The target is cytochrome b-c1 complex subunit 7 from Oomycota: MSKLIAKVAALYRKKVGESLTQYGLKYDDVLVDTPEVVTALSWLKKKDYLGRTRRIARAADCGLKRSYLTEELQQVQRPFDNYLYEKVQEAEKLQVERDALTKW

The starting design is a minibinder of 76 residues: NPIALIAIYQYLRQLLAIYERRRRDDDDDDDDDDDDDDDDDDDAAKIPLIRAMLRGMEPRVERAYHDIHFFHFLNQ

This is the structural model for those sequences.
Amino acid sequence: MSKLIAKVAALYRKKVGESLTQYGLKYDDVLVDTPEVVTALSWLKKKDYLGRTRRIARAADCGLKRSYLTEELQQVQRPFDNYLYEKVQEAEKLQVERDALTKW
Amino acid sequence: NPIALIAIYQYLRQLLAIYERRRRDDDDDDDDDDDDDDDDDDDAAKIPLIRAMLRGMEPRVERAYHDIHFFHFLNQ
């Protein structure tokens, strides 16, 4: 049962990765804007934040034109280069700690 | 395509933030540059339009986020 769910999840991750590659996005570019994600974004170095901004603008252009990146550009994409994940985890930890302190 | 939808949504949010920042700054010195090519008027008119587009997109964007992240959660 859990092995079947894991196989479906892996197949879906592959499909998501292909779509991210077609638009030149990273998985962490499309995270839900929870307060923890917003906090993690505020901790990015300027070059990383600017890179995210540029990737989103390029992907929006592709989406509006109903086009994809060129095959040459798709081949160099790293869609699962999860540059924000550790910062999101740290932001979640701080929020749990902050919530515990404010409930006394 | 759920990823294209999210990209457009996030881009509109970035653009809205830029226009809202410009509106605040224009309140401080809004008479020093009188270029009448309608860019300033277009910026102010664009804020309510962009907000309406974002509100209209939100149910579809929320579904798109769920679709993309659901199996990532299960694959942990």
């Amino acid at each position: 049962m859990s092995k079947l769910i894991a196989k479906v999840a892996a197949l879906y991750r592959k499909k998501v990765g292909e779509s991210l590659t077609q638009y030149g996005l990273k998985y962490d570019d499309v995270l839900v804007d929870t307060p923890e994600v917003v906090t993690a974004l505020s901790w990015l170095k300027k070059k990383d934040y600017l890179g995210r901004t540029r990737r989103i603008a390029r992907a929006a252009d592709c989406g509006l034109k109903r086009s994809y990146l060129t095959e040459e550009l798709q081949q160099v994409q790293r869609p699962f280069d999860n540059y924000l994940y550790e910062k999101v985890q740290e932001a979640e930890k701080l929020q749990v700690e902050r919530d515990a302190l404010t409930k006394w | 395509n759920p990823i294209a939808l999210i990209a457009i949504y996030q881009y509109l949010r970035q653009l809205l933030a830029i226009y809202e920042r410009r509106r605040r700054d224009d309140d401080d010195d809004d008479d020093d540059d009188d270029d009448d090519d309608d860019d300033d008027d277009d910026d102010a008119a664009k804020i309510p339009l962009i907000r309406a587009m974002l509100r209209g997109m939100e149910p579809r964007v929320e579904r798109a986020y769920h679709d993309i992240h659901f199996f990532h959660f299960l694959n942990q």

The site is largely helical. The binder's first helix lies against target S19, L20 and Y23, the stretch from V30 to D33, and a mostly nonpolar surface running from T53 to L64. Its second helix meets target I5, A9, Y12 and Y27, along with V30, L31 and V32. All structures and effects on binding described here are inferred by computation, not observed.

The first mutant is Q10->K/F70->L. Binder Q10, in the first helix, hydrogen-bonds to target D33 and rests against I56, while F70, in the second, has no lasting contact. These mutations raise the predicted affinity, and the mutant becomes the working design. K10 forms a salt bridge with target D33, hydrogen-bonds to the L31 backbone and lies along V30 and I56, though it approaches the like-charged R52. L70 makes no consistent contact. The charge pair is a plausible cause, but neither mutation is tested alone.

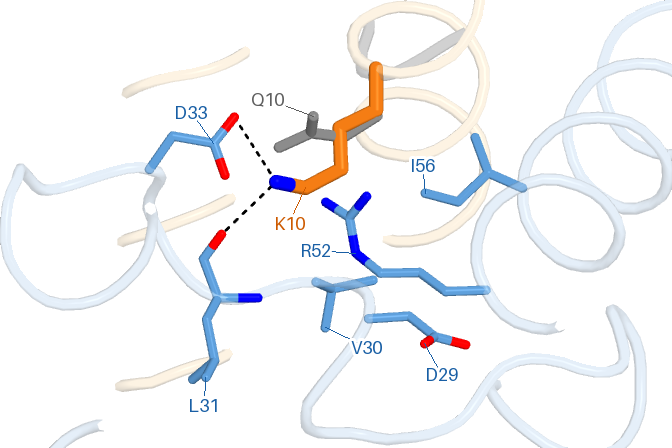
Q10->K, with the old side chain in gray, the new one in orange, and target residues including V30, L31, D33, R52 and I56 in blue. Dashes in these pictures mark polar contacts in a single prediction; some don't hold up in repeat predictions, and the text doesn't count them.

H69->I alters a second-helix histidine that touches target Y27 and L31 and hydrogen-bonds to Y27 and the V30 backbone. The mutant's predicted affinity falls sharply. I69 has no stable contact with the target, and although binder Y65 takes up a bond to the V30 backbone, this appears not to replace what the histidine's polar ring supplied.

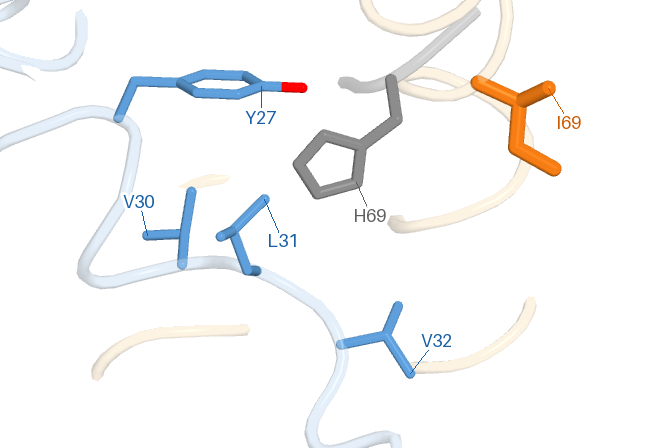
H69->I beside target Y27, V30, L31 and V32.

I3->V shortens a first-helix residue lying against target S19 and L20. Modelled binding comes out about equal to that of the working design, which is retained. V3 keeps these neighbours and adds Y23, so the smaller branched side chain seems sufficient.

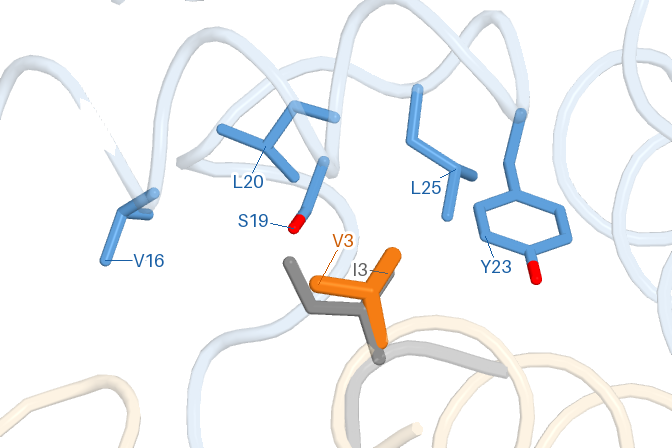
I3->V with target S19, L20 and Y23.

Q14->L replaces a first-helix glutamine that rests on target T53 and I56. This mutant is predicted to bind less strongly and is set aside. L14 keeps I56 but loses T53, a modest change that does not by itself establish the cause.

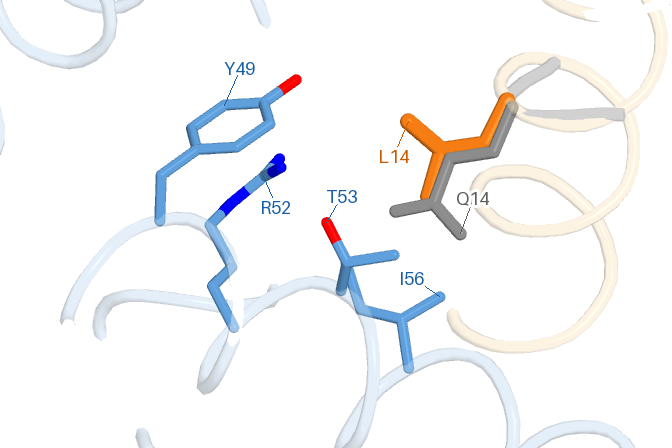
Q14->L near target R52, T53 and I56.

I68->V trims a second-helix side chain in contact with target Y27. The computed result is no real change from the working design. V68 only grazes target Y12, V16, Y27 and V30, which suggests that close packing here contributes little.

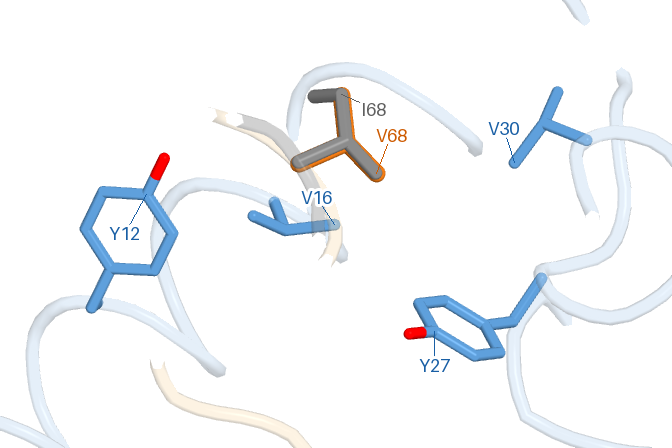
I68->V among target Y12, V16, Y27 and V30.

N1->S changes the binder's first residue, which hydrogen-bonds to target S19 and leans on Y23. Predicted affinity rises, and the mutation is carried forward. S1 merely brushes these residues, so the contacts do not explain the gain.

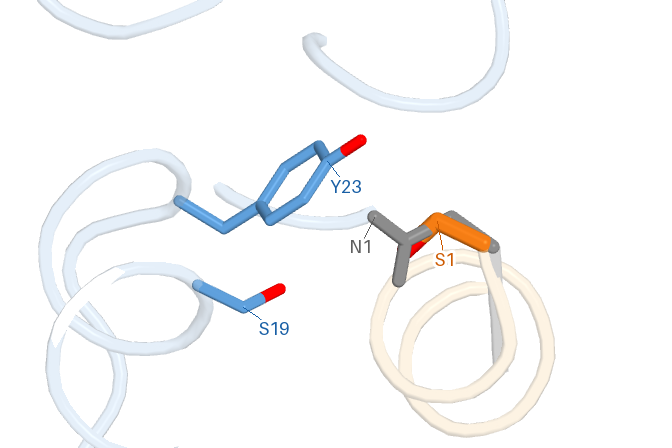
N1->S beside target S19 and Y23.

I6->V shortens the first-helix residue that sits against target V30. The mutant's computed affinity increases, and it becomes the working design. V6 still touches V30, which binder H69 now also packs against, while binder F71 regains target V8 and A9 and binder I3 loses S19. The smaller side chain may let both helices settle more closely around V30.

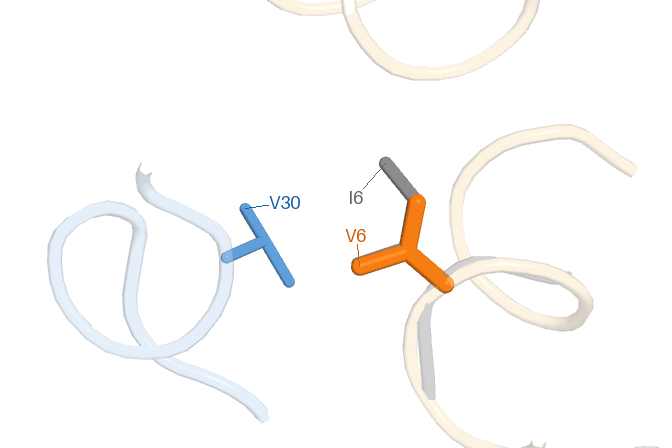
I6->V against target V30.

I3->V/Q14->I combines changes at binder I3, now touching target L20 and Y23, and Q14, touching T53 and I56. Predicted binding comes out about level with the working design, and neither mutation is kept. V3 adds target S19 and L25, whereas I14 only skims T53 and I56. Since that looser contact brings no evident cost, the earlier result with leucine is hard to attribute simply to lost packing.

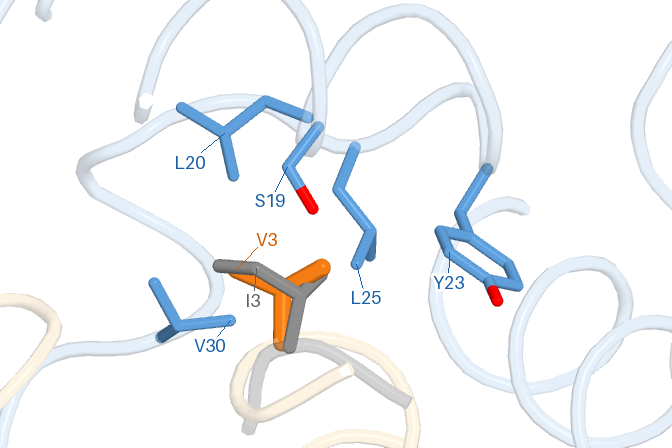
I3->V with target S19, L20, Y23 and L25.

D33->P/F71->H changes binder D33, a loop residue with no persistent target contact, and F71, which lies on target V8, A9 and Y12. The mutant probably binds as strongly as the working design, according to the prediction. P33 remains out of contact, and H71 keeps target A9 and Y12 while exchanging V8 for R13 and Y27. A more polar ring appears acceptable here.

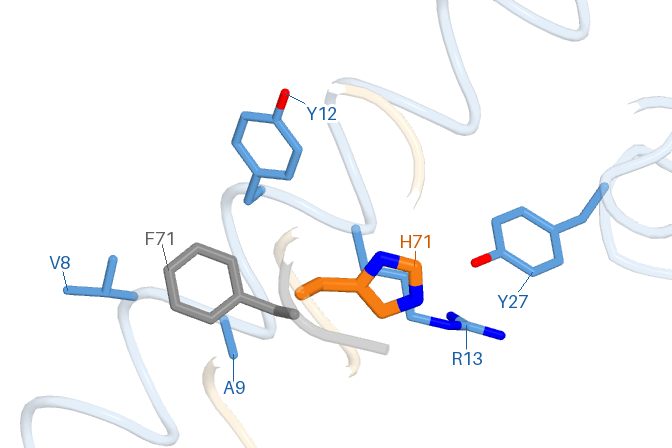
F71->H among target V8, A9, Y12, R13 and Y27.

K10->Q/D67->M replaces the binder lysine that pairs with target D33, bonds to the L31 backbone and touches D29, V30 and I56, together with D67, which makes a backbone hydrogen bond with target Y12. The computed result is a step back from the working design. M67 preserves its bond, but Q10 is left with a hydrogen bond to D33 and contact with I56. This again points to the value of lysine, although a cost from M67 cannot be excluded.

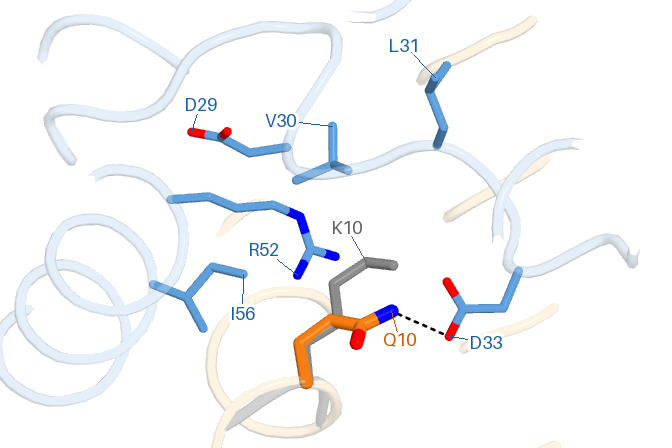
K10->Q with target D29, V30, L31, D33 and I56.

I3->V is next applied alone to the current working design, where the isoleucine meets target L20 and Y23. Predicted affinity holds steady. V3 again adds target S19 and L25, and binder S1 bonds to S19, but binder Q14 leaves T53 and I56 and K10 leaves D29. Contacts appear to be redistributed without net benefit.

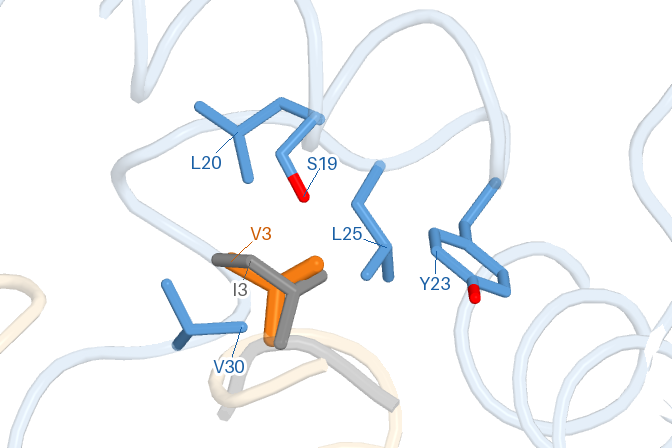
I3->V beside target S19, L20, Y23 and L25.

D39->T alters a binder loop residue that has no regular contact with the target. The mutant's modelled affinity is maintained. T39 also stays clear of the interface, presumably leaving the lost charge with little influence.

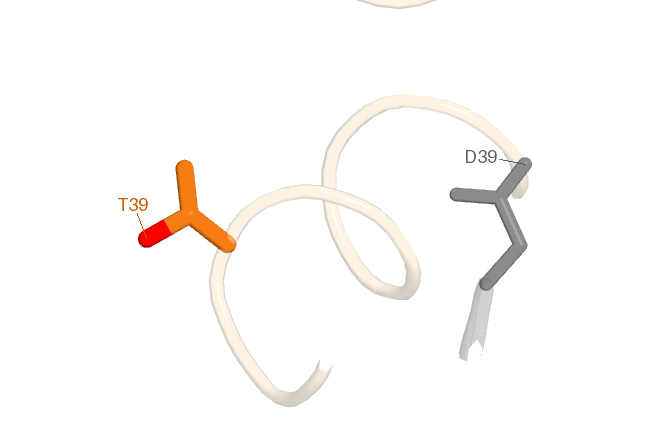
D39->T, with the old binder laid onto the new pose and no target residue close enough to be drawn.

L74->E puts a charge at the end of the second helix, where leucine touches target A9. Predicted binding comes out about the same as before. E74 lies against target Y85 instead, and binder F73 moves onto target Y12, R13 and V16. This end of the helix seems able to rearrange at little cost.

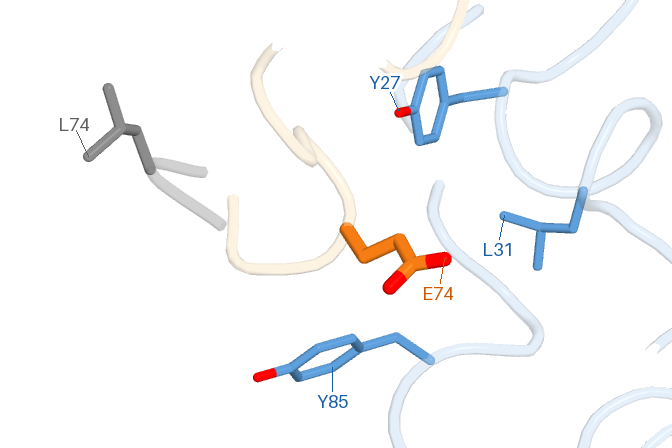
L74->E with target Y27, L31 and Y85, the old binder laid onto the new pose.

I3->V/H69->F changes binder I3, against target L20 and Y23, and H69, which touches Y27, V30 and L31 and hydrogen-bonds to Y27 and the V30 backbone. The mutant is expected to bind far less strongly. V3 again adds S19 and L25, and F69 keeps the histidine's packing and adds V32, but forms neither hydrogen bond. Because I3->V alone is neutral, the phenylalanine is the likely cause.

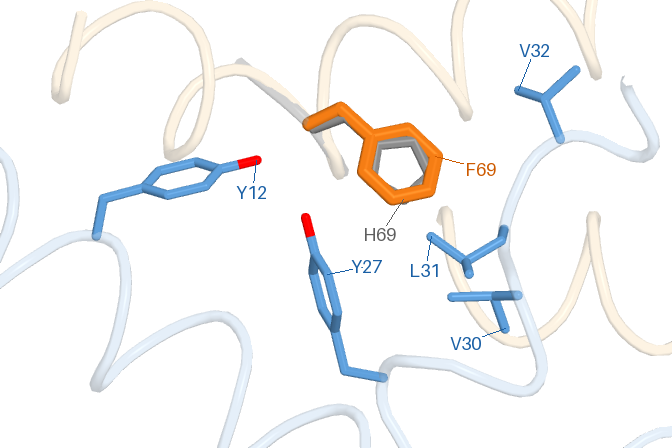
H69->F among target Y27, V30, L31 and V32.

R13->Y replaces a first-helix arginine that forms a salt bridge with target D33. The prediction shows essentially no change from the working design. Y13 makes no lasting contact, so the bridge appears dispensable, perhaps because binder K10 already pairs with the same aspartate.

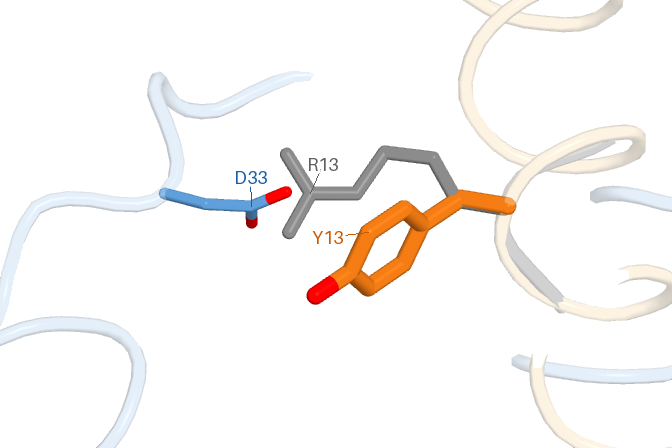
R13->Y near target D33.

L70->I changes the branching of a second-helix residue that by now rests on target Y12. The substitution leaves computed affinity about where it was. I70 keeps the contact, suggesting that either nonpolar shape suits the tyrosine ring.

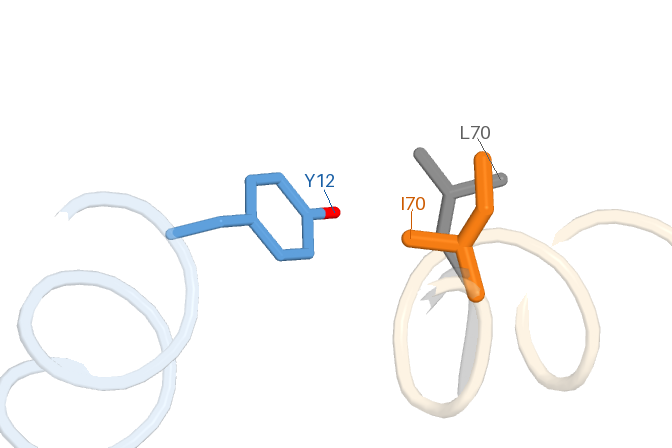
L70->I against target Y12.

L74->Y places an aromatic ring at the binder position that touches target A9. The mutant's predicted affinity is essentially unchanged. Y74 has no settled contact, and binder L70 loses target Y12. As with glutamate, leaving A9 seems to cost little.

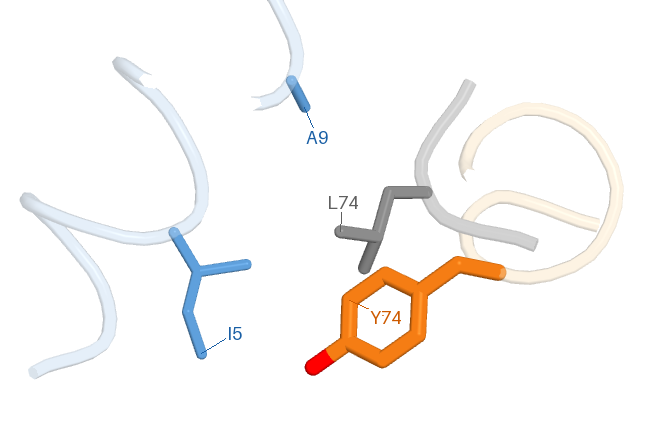
L74->Y near target I5 and A9.

H69->F is then made alone, removing the binder histidine that bonds to target Y27 and the V30 backbone and touches L31. Modelled binding comes out much weaker than for the working design. F69 lies against target Y27, L31 and V32 without hydrogen-bonding. Isoleucine and phenylalanine both lack the histidine's ring nitrogens, so the simplest inference is that this position needs polar bonding that hydrophobic contact cannot replace.

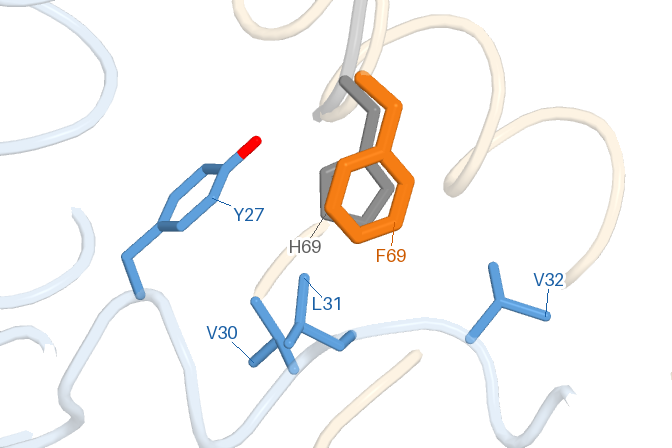
H69->F beside target Y27, V30, L31 and V32.

A7->L/L74->Q enlarges binder A7, which sits against target A59 in the middle of the first helix's binding face, and replaces L74, next to target A9. The mutant is predicted to bind far less strongly. No reliable bound arrangement emerges, so new contacts cannot be described. Position 74 tolerates both glutamate and tyrosine, which makes crowding by L7 the likelier explanation, though it is not tested alone.

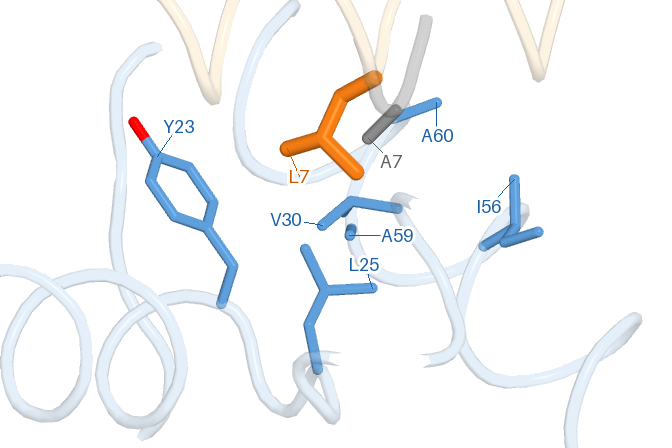
A7->L among target Y23, V30, I56, A59 and A60.

The best design overall carries N1->S/I6->V/Q10->K/F70->L. Its predicted binding is far better than that of the starting design, and its interface is modelled with confidence. Its sequence is: SPIALVAIYKYLRQLLAIYERRRRDDDDDDDDDDDDDDDDDDDAAKIPLIRAMLRGMEPRVERAYHDIHLFHFLNQ

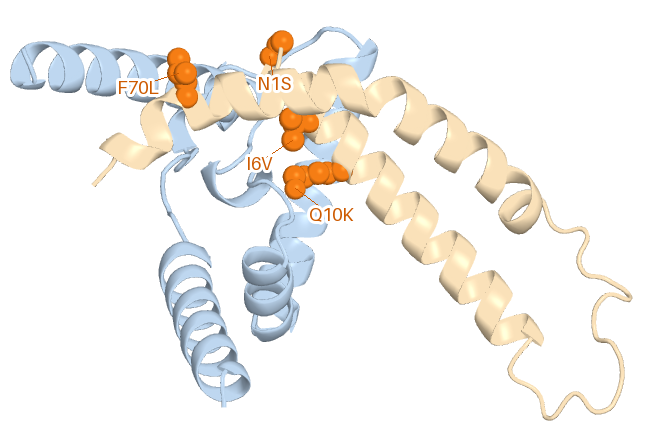
The final complex, with the target in pale blue, the binder in pale orange and the side chains that differ from the start as orange spheres.

The predictions favor a binder that combines polar contacts around target Y27 to D33 with compact nonpolar packing. The clearest preference is for histidine at binder position 69, hydrogen-bonded to target Y27 and the V30 backbone. Lysine at 10 is probably preferred for reaching target D33 and the L31 backbone, although the evidence comes from paired mutations. Valine is favored over isoleucine at 6, against target V30, and serine over asparagine at 1. Position 7, facing target A59, is best kept small. Binder A4, I8 and Y11 cover target Y23 and the surface from A57 to L64, but their preferences are untested.

Other positions are more permissive in the models. Binder position 3 accepts isoleucine or valine, as does 68, while 70 accepts leucine or isoleucine and 71 appears to take either ring tried. Positions 13 and 74 and the sampled loop residues show little preference. The predictions argue against a purely hydrophobic side chain at 69, leucine at 14 and, less certainly, added bulk at 7 or a return to glutamine at 10.